The target is an ADF-H domain-containing protein from Pichiaceae.

Target sequence: MSQSICKIPSTTKQQLRKFRLTPIKQSTTTIPTQLYKIDKEQELQLDESLDLENFDDLAEELPDNSPCYILMNYGYTKPDGRFVSPLVGIYWRPDTARGEAKMLYAGAVELFKKEVGCNMWLECSDEDEIPDLKAEIEK

Starting nanobody (VHH), numbered sequentially along the chain: EVQLVESGGGLVQPGRSLTLSCAASGFPVNTMIMGWYRQAPGKQRELVAAIDGGHPSYADSVKGRFTISRDNAKNSIYLQMNSLRPEDTALYYCAALFVRTLNLYWGQGTQVTVSS

Predicted structure:
């Protein structure tokens, strides 16, 4: 039997499904972004919904001392002219987070990944790494 | 090979104390985030205490009653549980987080039962 230290409420599952299925068109000028947290009841919750003007603006939205899970519908045009919009998951795990939070989020990350089904999964521990994540997505 | 072996569980009366031990092998405990989780029947496993770089942290339900500690020479961590209550009854697990790989390892658990 799987040992889960976190539950995903049905409301959160519905929010994830809606986000995953929402189409991104070439005319879209922003990056739909969601931040997820684990609450005191060890349940996964949508924390914020954002529309970023630029990928690099993500750095300003990250909690300084807490991990979180991030979903992005990142639309961009490839060098060959095709428009793509991968669903990108990012595990924000700053070294400044408390040990209990580091353990909690690390223990739940596979559950979140399974529920979301991202095209890409990335990890980030420092805001200075954000430009490198953009380059990795667009490879 | 990574192994975590808990011990020290048992049946105790409310208000009494108990010390749990977790002996680790295959890695130095001072290089990991170490913790204690517990799982009561029918409930999800919950974090009780963690120690990261010598800095302890606790769930609200045990603050002031439980103390996590680490002994690098014995490659072990401990949970001192004071003023035990019936709601502390659970299977207690030692856990180790390998920060670089994000691998979380578990022991087999030791039972603590608090009953009059």
């Amino acid at each position: 039997m799987s040992q889960s230290i976190c539950k995903i409420p049905s409301t959160t599952k519905q929010q994830l499904r809606k986000f995953r299925l929402t189409p991104i068109k070439q005319s879209t000028t922003t990056i739909p972004t969601q931040l997820y947290k684990i609450d005191k009841e060890q349940e996964l919750q949508l924390d914020e919904s954002l529309d970023l003007e630029n990928f690099d603006d993500l750095a300003e939205e990250l909690p300084d001392n807490s991990p979180c899970y991030i979903l992005m519908n990142y639309g961009y045009t490839k060098p060959d002219g095709r428009f793509v919009s991968p669903l990108v998951g990012i595990y924000w795990r700053p070294d400044t987070a408390r040990g209990e939070a580091k353990m909690l989020y690390a223990g739940a990350v596979e559950l979140f990944k399974k529920e979301v089904g991202c095209n890409m999964w990335l990890e980030c521990s420092d805001e200075d790494e954000i430009p490198d994540l953009k380059a990795e997505i667009e490879k | 090979e990574v192994q975590l072996v808990e011990s020290g569980g048992g049946l105790v009366q409310p208000g009494r104390s108990l010390t749990l031990s977790c002996a680790a092998s295959g890695f130095p405990v001072n290089t990991m985030i170490m913790g204690w989780y517990r799982q009561a029947p029918g409930k999800q496993r919950e974090l009780v205490a963690a120690i990261d770089g010598g800095h302890p942290s606790y769930a609200d339900s045990v603050k002031g009653r439980f103390t996590i500690s680490r002994d690098n020479a014995k490659n072990s961590i401990y949970l001192q549980m004071n003023s035990l209550r019936p709601e502390d009854t659970a299977l207690y697990y030692c856990a180790a987080l390998f920060v670089r790989t994000l691998n979380l390892y578990w022991g087999q658990g030791t039972q603590v039962t608090v009953s009059s």

All structures and binding outcomes here are computed predictions, with no affinity measurements behind them.

The first design makes the substitution L102G in CDR3, where the leucine rests against the target's Y91 and R93. It ranks better than the start, and L102G is carried forward. The glycine only grazes target R93 and A106. Elsewhere, binder Y37 gains a hydrogen bond to the backbone of target M103, binder R45 loses its hydrogen bonds to target Q3 and Q42, and binder D52 loses its salt bridge with target K102. Removing the side chain may let the loop relax and the nanobody settle differently against the target's helix.

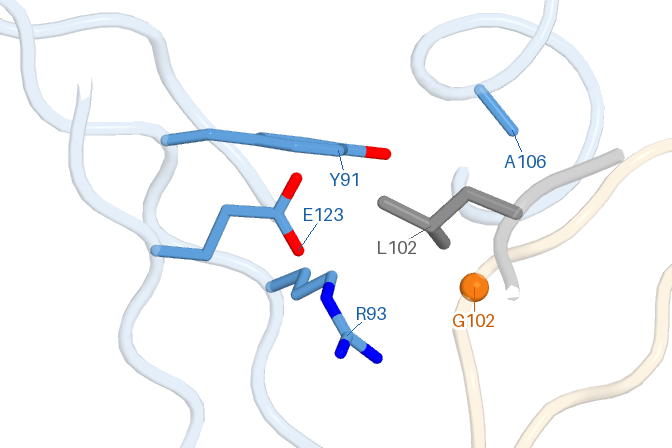
Binder substitution L102G with target Y91, R93, A106 and E123, showing the old side chain in gray, the new residue in orange and the target's residues in blue. The close-ups each come from a single predicted structure, whose polar contacts are dashed; the text goes by what most predictions agree on, which may be fewer bonds.

N103K changes the next CDR3 residue, an asparagine with no lasting contact to the target. Computed binding stays about level, so the asparagine is retained. The lysine finds no stable partner either, which probably explains why its added length and positive charge count for little.

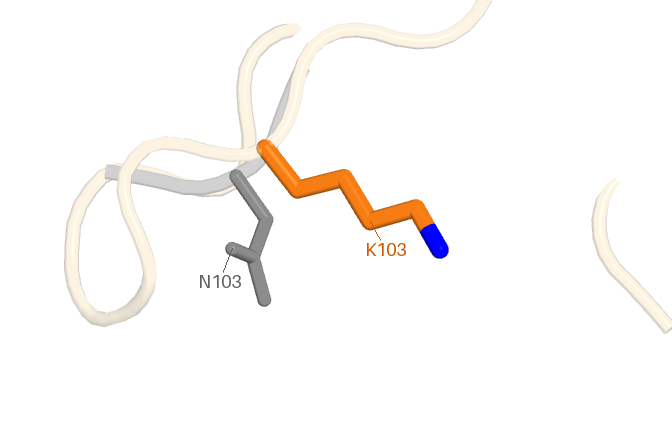
Binder substitution N103K, with no target residue near enough to draw.

T101Y puts an aromatic ring in place of a CDR3 threonine that only brushes target R93. This design underperforms the best design so far in silico and is set aside. The tyrosine makes no more of R93 than the threonine does, while binder Q44 and R45 each gain a hydrogen bond with target Q42. These contacts do not explain the predicted loss.

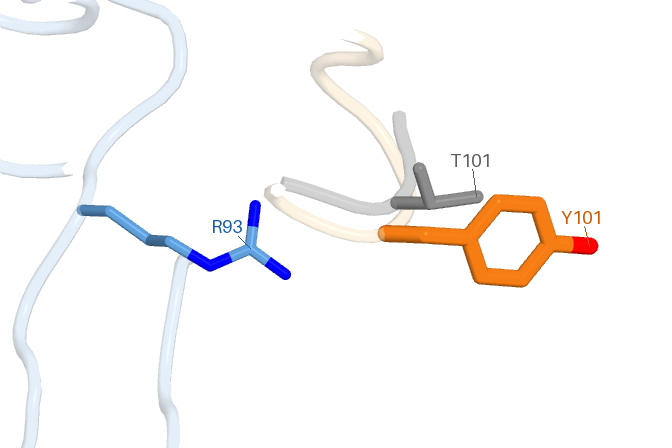
Binder substitution T101Y beside target R93.

A95V/V99T alters two CDR3 positions together. The alanine makes faint contact with target M103, and the valine at 99 hydrogen bonds through its backbone to target R93. The modelled interaction gets stronger, and both substitutions join the best design so far. Binder V95 now packs against M103, while T99 keeps the backbone bond. Fuller hydrophobic contact with the methionine is a plausible cause, but neither substitution is tested alone, so the credit belongs to the pair.

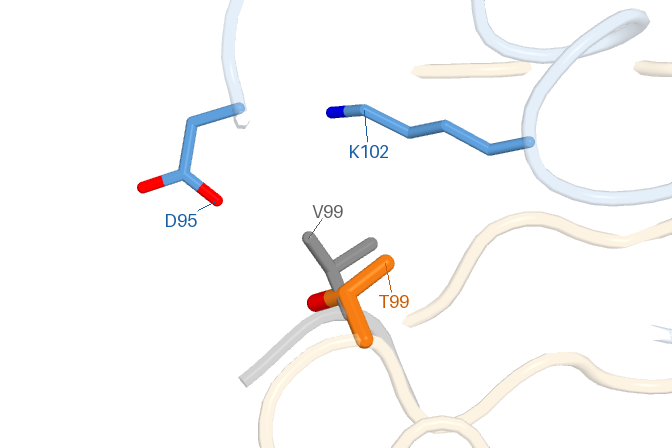
Binder substitution V99T with target D95 and K102.

G102S adds a small polar side chain to the CDR3 glycine that lies just within reach of target R93 and A106. Computed binding goes down, and the glycine stays. The serine forms a hydrogen bond to R93 and the backbone of binder R45 bonds to target Q42, but binder L47 loses its packing against target L104. The new polar contacts may come at the price of a small shift that loosens hydrophobic packing elsewhere.

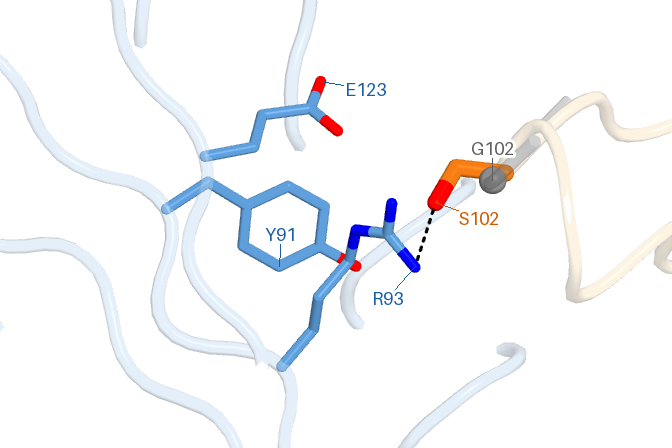
Binder substitution G102S with target Y91, R93 and E123.

G102M replaces the same lightly touching glycine with a long, flexible, nonpolar residue. The design ranks worse and is not kept. Methionine lies against target R93, but two hydrogen bonds disappear: binder Y37 to the backbone of target M103, and the backbone of binder T99 to R93. Leucine, serine and methionine all trail glycine here, suggesting that the loop needs either the free space or the backbone freedom that glycine provides.

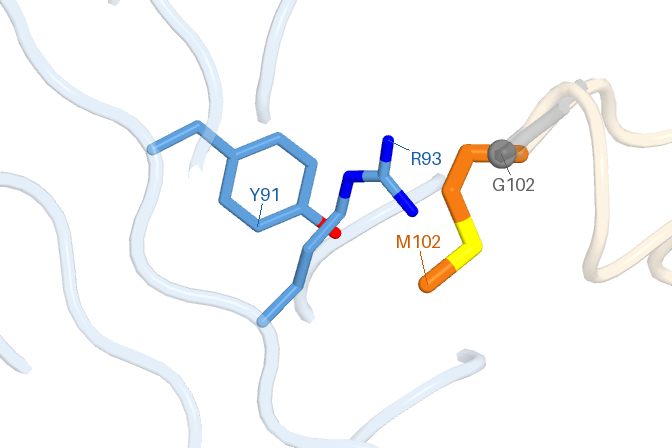
Binder substitution G102M with target Y91 and R93.

In CDR2, S57A removes the hydroxyl from a serine that both touches target E100 and hydrogen bonds to it. The result is a predicted gain, and S57A is carried forward. Alanine keeps the packing against E100 without the hydrogen bond. Polar groups must shed water to pair at an interface, and the serine's bond may not repay that cost, although the contacts alone do not establish this.

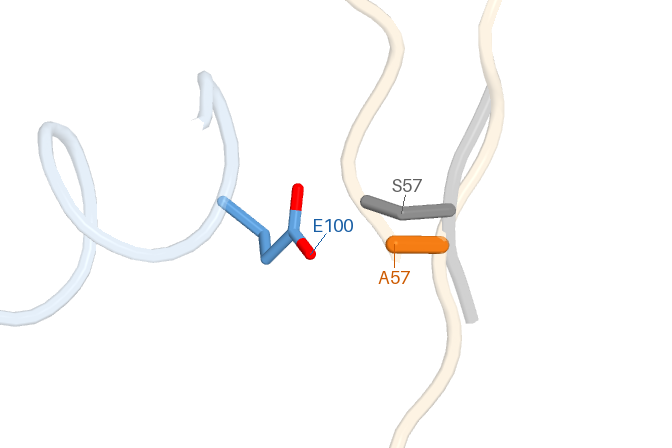
Binder substitution S57A beside target E100.

T101Q offers a longer polar side chain at the CDR3 threonine that skims target R93. The ranking is essentially unchanged, and the threonine remains. Glutamine has the same marginal contact with R93, so its extra reach appears to add nothing useful.

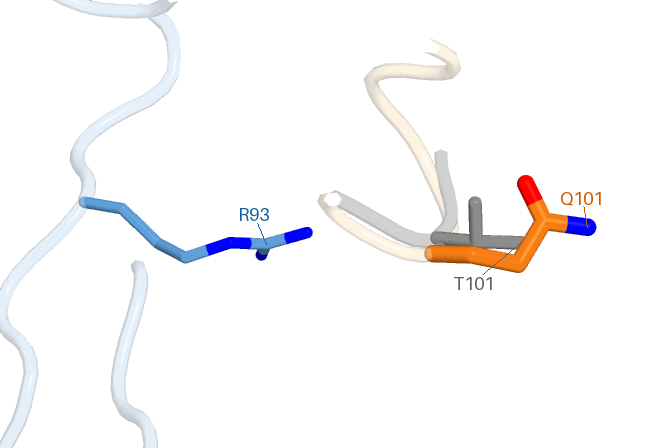
Binder substitution T101Q beside target R93.

M34S/A50Y shrinks a CDR1 methionine that scarcely meets target M103 and enlarges a CDR2 alanine that sits against target E100. In silico the pair performs about as well as the best design so far, and neither substitution is adopted. Binder S34 has no persistent target contact, while Y50 spreads over target G99, E100 and M103 and hydrogen bonds to the E100 backbone. Binder R45 gains a backbone bond to target Q42 but comes away from target I5. Binder I33 also loses contact with G99, and binder Y37 loses its bond to the M103 backbone. The new contacts seem to be offset by the lost ones.

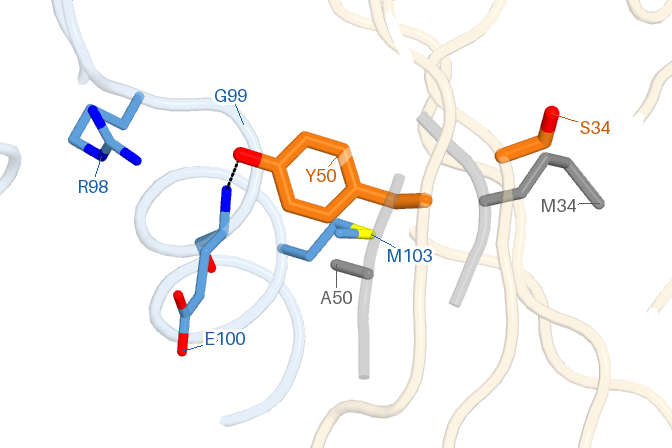
Binder substitutions M34S/A50Y with target R98, G99, E100 and M103.

D52Y exchanges the CDR2 aspartate that lies against target G99 for a bulky aromatic residue. Computed binding drops sharply, and the aspartate is kept. The variant cannot be placed reliably on the target, so no new contacts can be read from it. A close approach to a glycine in a helix may depend on the aspartate's particular size and charge, and tyrosine changes both.

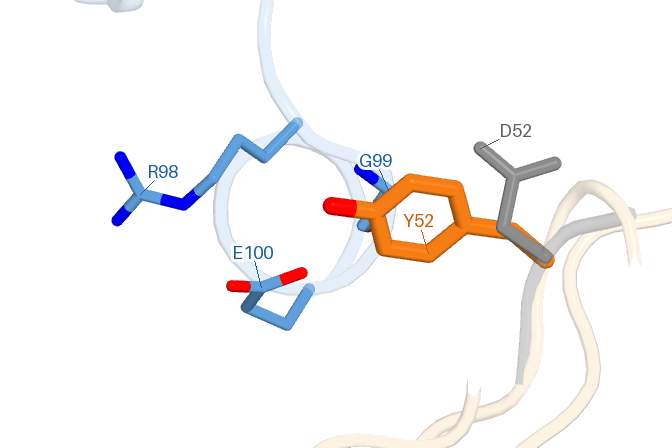
Binder substitution D52Y, overlaid on the earlier design's pose, with target R98, G99 and E100.

T31S trims a methyl group from a CDR1 threonine that has no consistent contact with the target. There is no clear predicted gain or loss, and the substitution is left out. Serine likewise stays clear of the target. Binder Q44 picks up hydrogen bonds to the backbones of target K7 and Q42, apparently to little effect.

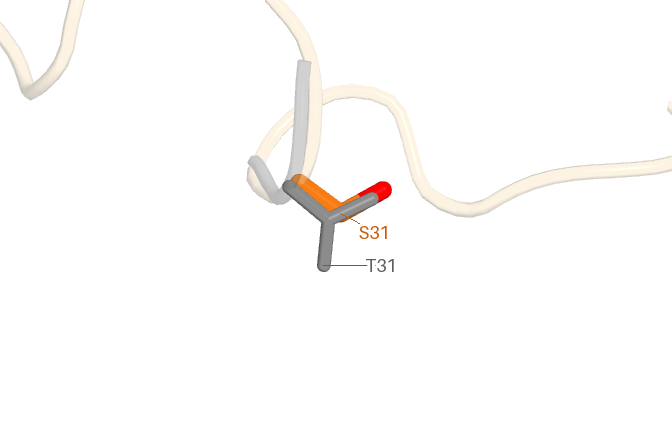
Binder substitution T31S, with no target residue in drawing range.

T99Q lengthens the CDR3 residue whose backbone bonds to target R93. The modelled interaction is about as strong as before, so T99 stays. Glutamine preserves the backbone bond and adds both packing and a hydrogen bond with target K102. The cost of holding two flexible side chains in place may cancel the benefit of pairing them.

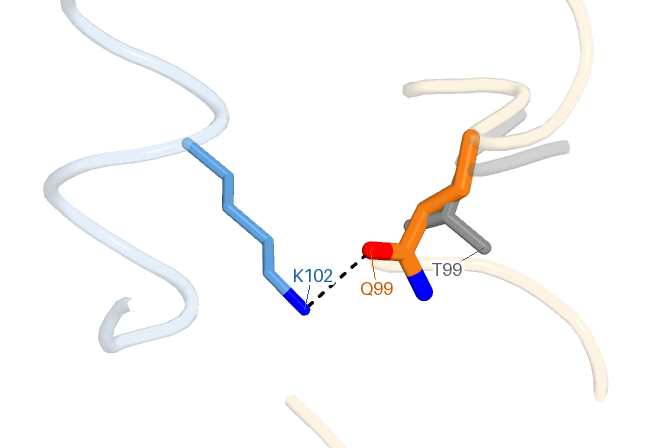
Binder substitution T99Q beside target K102.

L97D introduces a negative charge at the CDR3 leucine that nestles against target K102 and M103. The design ranks far worse and is dropped. Aspartate forms a salt bridge with target R93, but the leucine's packing is gone. The methionine and the hydrocarbon stem of the lysine make a greasy surface, and an ion pair with a nearby loop is probably poor compensation for leaving it uncovered.

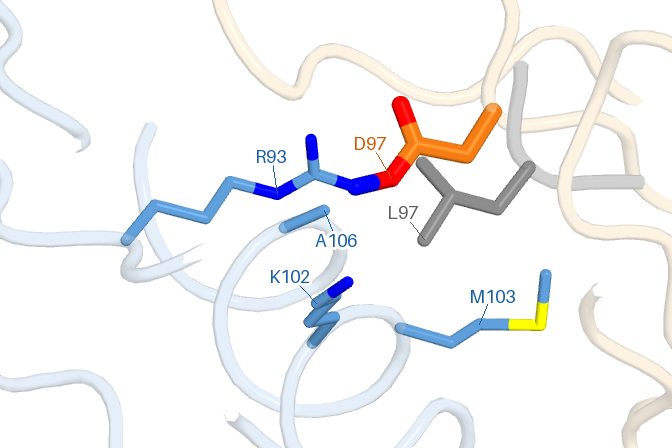
Binder substitution L97D with target R93, K102, M103 and A106.

R100G/L104F changes two CDR3 residues of the binder: an arginine at the edge of contact with target R93, and a leucine resting on target A106. The modelled interaction gets weaker, and both original residues are retained. The glycine still only grazes R93, while the phenylalanine covers target M103, A106 and G107. The ring may fit awkwardly despite its wider contact, or the glycine may make the loop too mobile, but this design cannot separate the two effects.

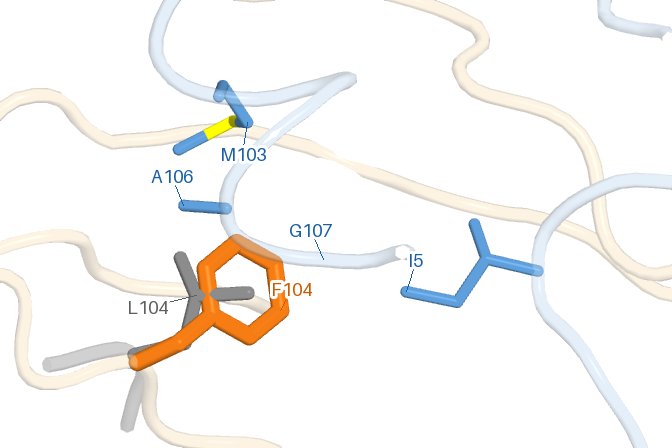
Binder substitution L104F with target I5, M103, A106 and G107.

D52N turns the binder aspartate next to target G99 into a neutral amide of nearly the same shape. A large predicted loss follows, and the substitution is discarded. No dependable bound arrangement emerges. Because the size hardly changes, the negative charge is the likely requirement. Attraction to nearby target K102 could contribute, though the salt bridge seen in the starting design is absent from the best design so far.

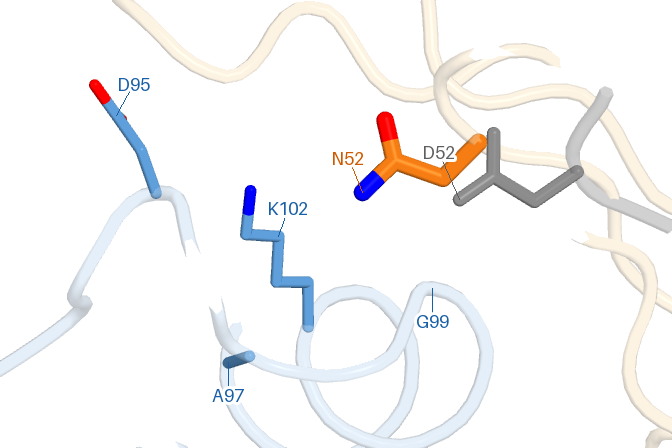
Binder substitution D52N with target D95, A97, G99 and K102.

L97W places a large aromatic side chain where the binder's leucine meets target K102 and M103. It underperforms by a wide margin in silico, so the leucine stays. Tryptophan keeps both contacts and reaches target A106, but binder T99 loses its backbone bond to target R93. The ring may push CDR3 out of position. Taken with L97D, this suggests that the site needs a side chain that is both nonpolar and moderate in size.

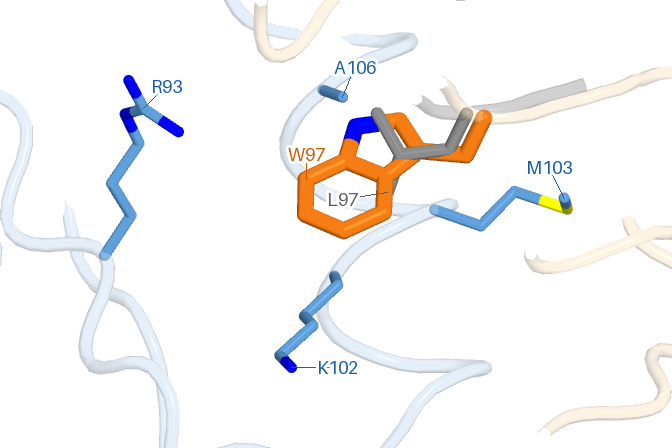
Binder substitution L97W with target R93, K102, M103 and A106.

D52H sets an imidazole ring at the CDR2 position touching target G99. Computed binding goes down steeply, and the best design so far is unchanged. The variant's position on the target is too uncertain to assign contacts. Histidine is larger than aspartate and lacks its negative charge, which fits the idea that the carboxylate matters.

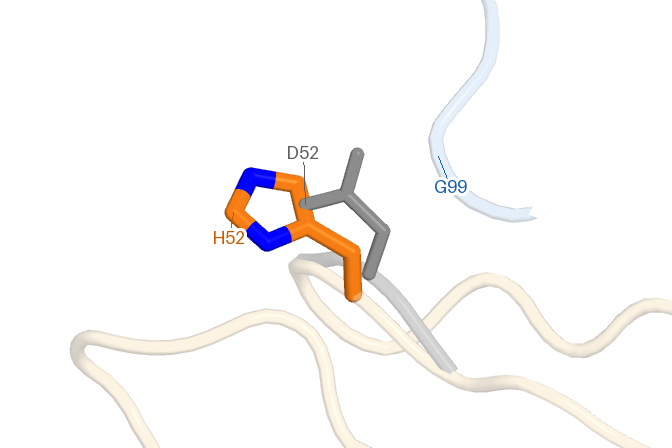
Binder substitution D52H, overlaid on the earlier design's pose, with target G99.

D52T replaces that aspartate, still lying against target G99, with a compact, branched residue bearing a hydroxyl. This design ranks much worse and is not carried forward. Once more there is no trustworthy model of the complex. Tyrosine, asparagine, histidine and threonine differ widely in shape and can all form hydrogen bonds, so the missing carboxylate is the simplest explanation for their shared outcome.

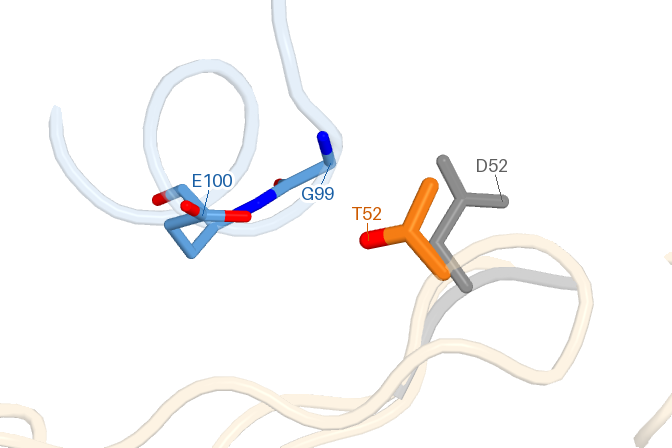
Binder substitution D52T, overlaid on the earlier design's pose, with target G99 and E100.

The best design overall carries S57A/A95V/V99T/L102G. It ranks far better than the start, and its interface is predicted with moderate confidence.

Final sequence: EVQLVESGGGLVQPGRSLTLSCAASGFPVNTMIMGWYRQAPGKQRELVAAIDGGHPAYADSVKGRFTISRDNAKNSIYLQMNSLRPEDTALYYCVALFTRTGNLYWGQGTQVTVSS

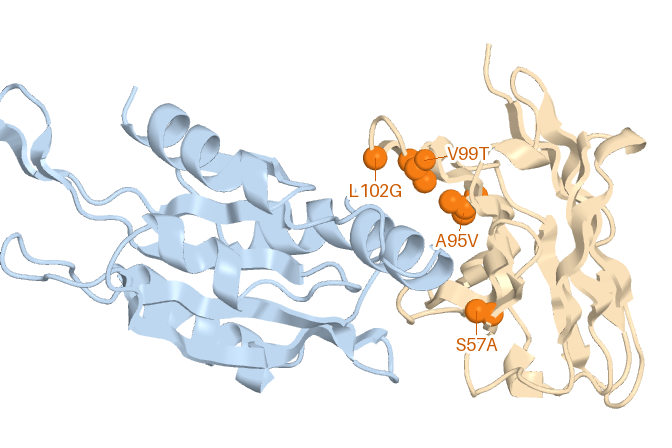
The whole final complex, with the target in pale blue, the binder in pale orange and the side chains that differ from the start as orange spheres.

The predictions favor a binder that covers the target's helical surface from G99 to A106 with closely fitting, mostly nonpolar side chains. Target M103 is the center of this patch, surrounded by binder I33, Y37, L47, V95 and L97, with Y37 also bonding to its backbone. Binder A50 and A57 lie against target E100, and binder L104 rests on target A106. Framework residues Q44, R45 and W106 hold the target's N-terminal loop at Q3, S4, I5 and K7, although no substitution tests them.

The strongest predicted preferences in the binder are for aspartate at 52, probably for its charge, and for a medium-sized hydrophobic residue, leucine, at 97. Glycine is favored at 102, alanine over serine at 57, and valine at 95 together with threonine at 99, whose backbone bonds to target R93. Binder positions 31 and 103 tolerate the substitutions tried, and 99 and 101 both accept glutamine.

The computed results argue against neutral replacements at binder position 52, an acidic or very bulky residue at 97, tyrosine at 101, a side chain at 102, and the R100G/L104F pair. They also give little reason to pursue extra contacts for their own sake, since several designs that add a hydrogen bond, a salt bridge or wider packing rank the same or worse.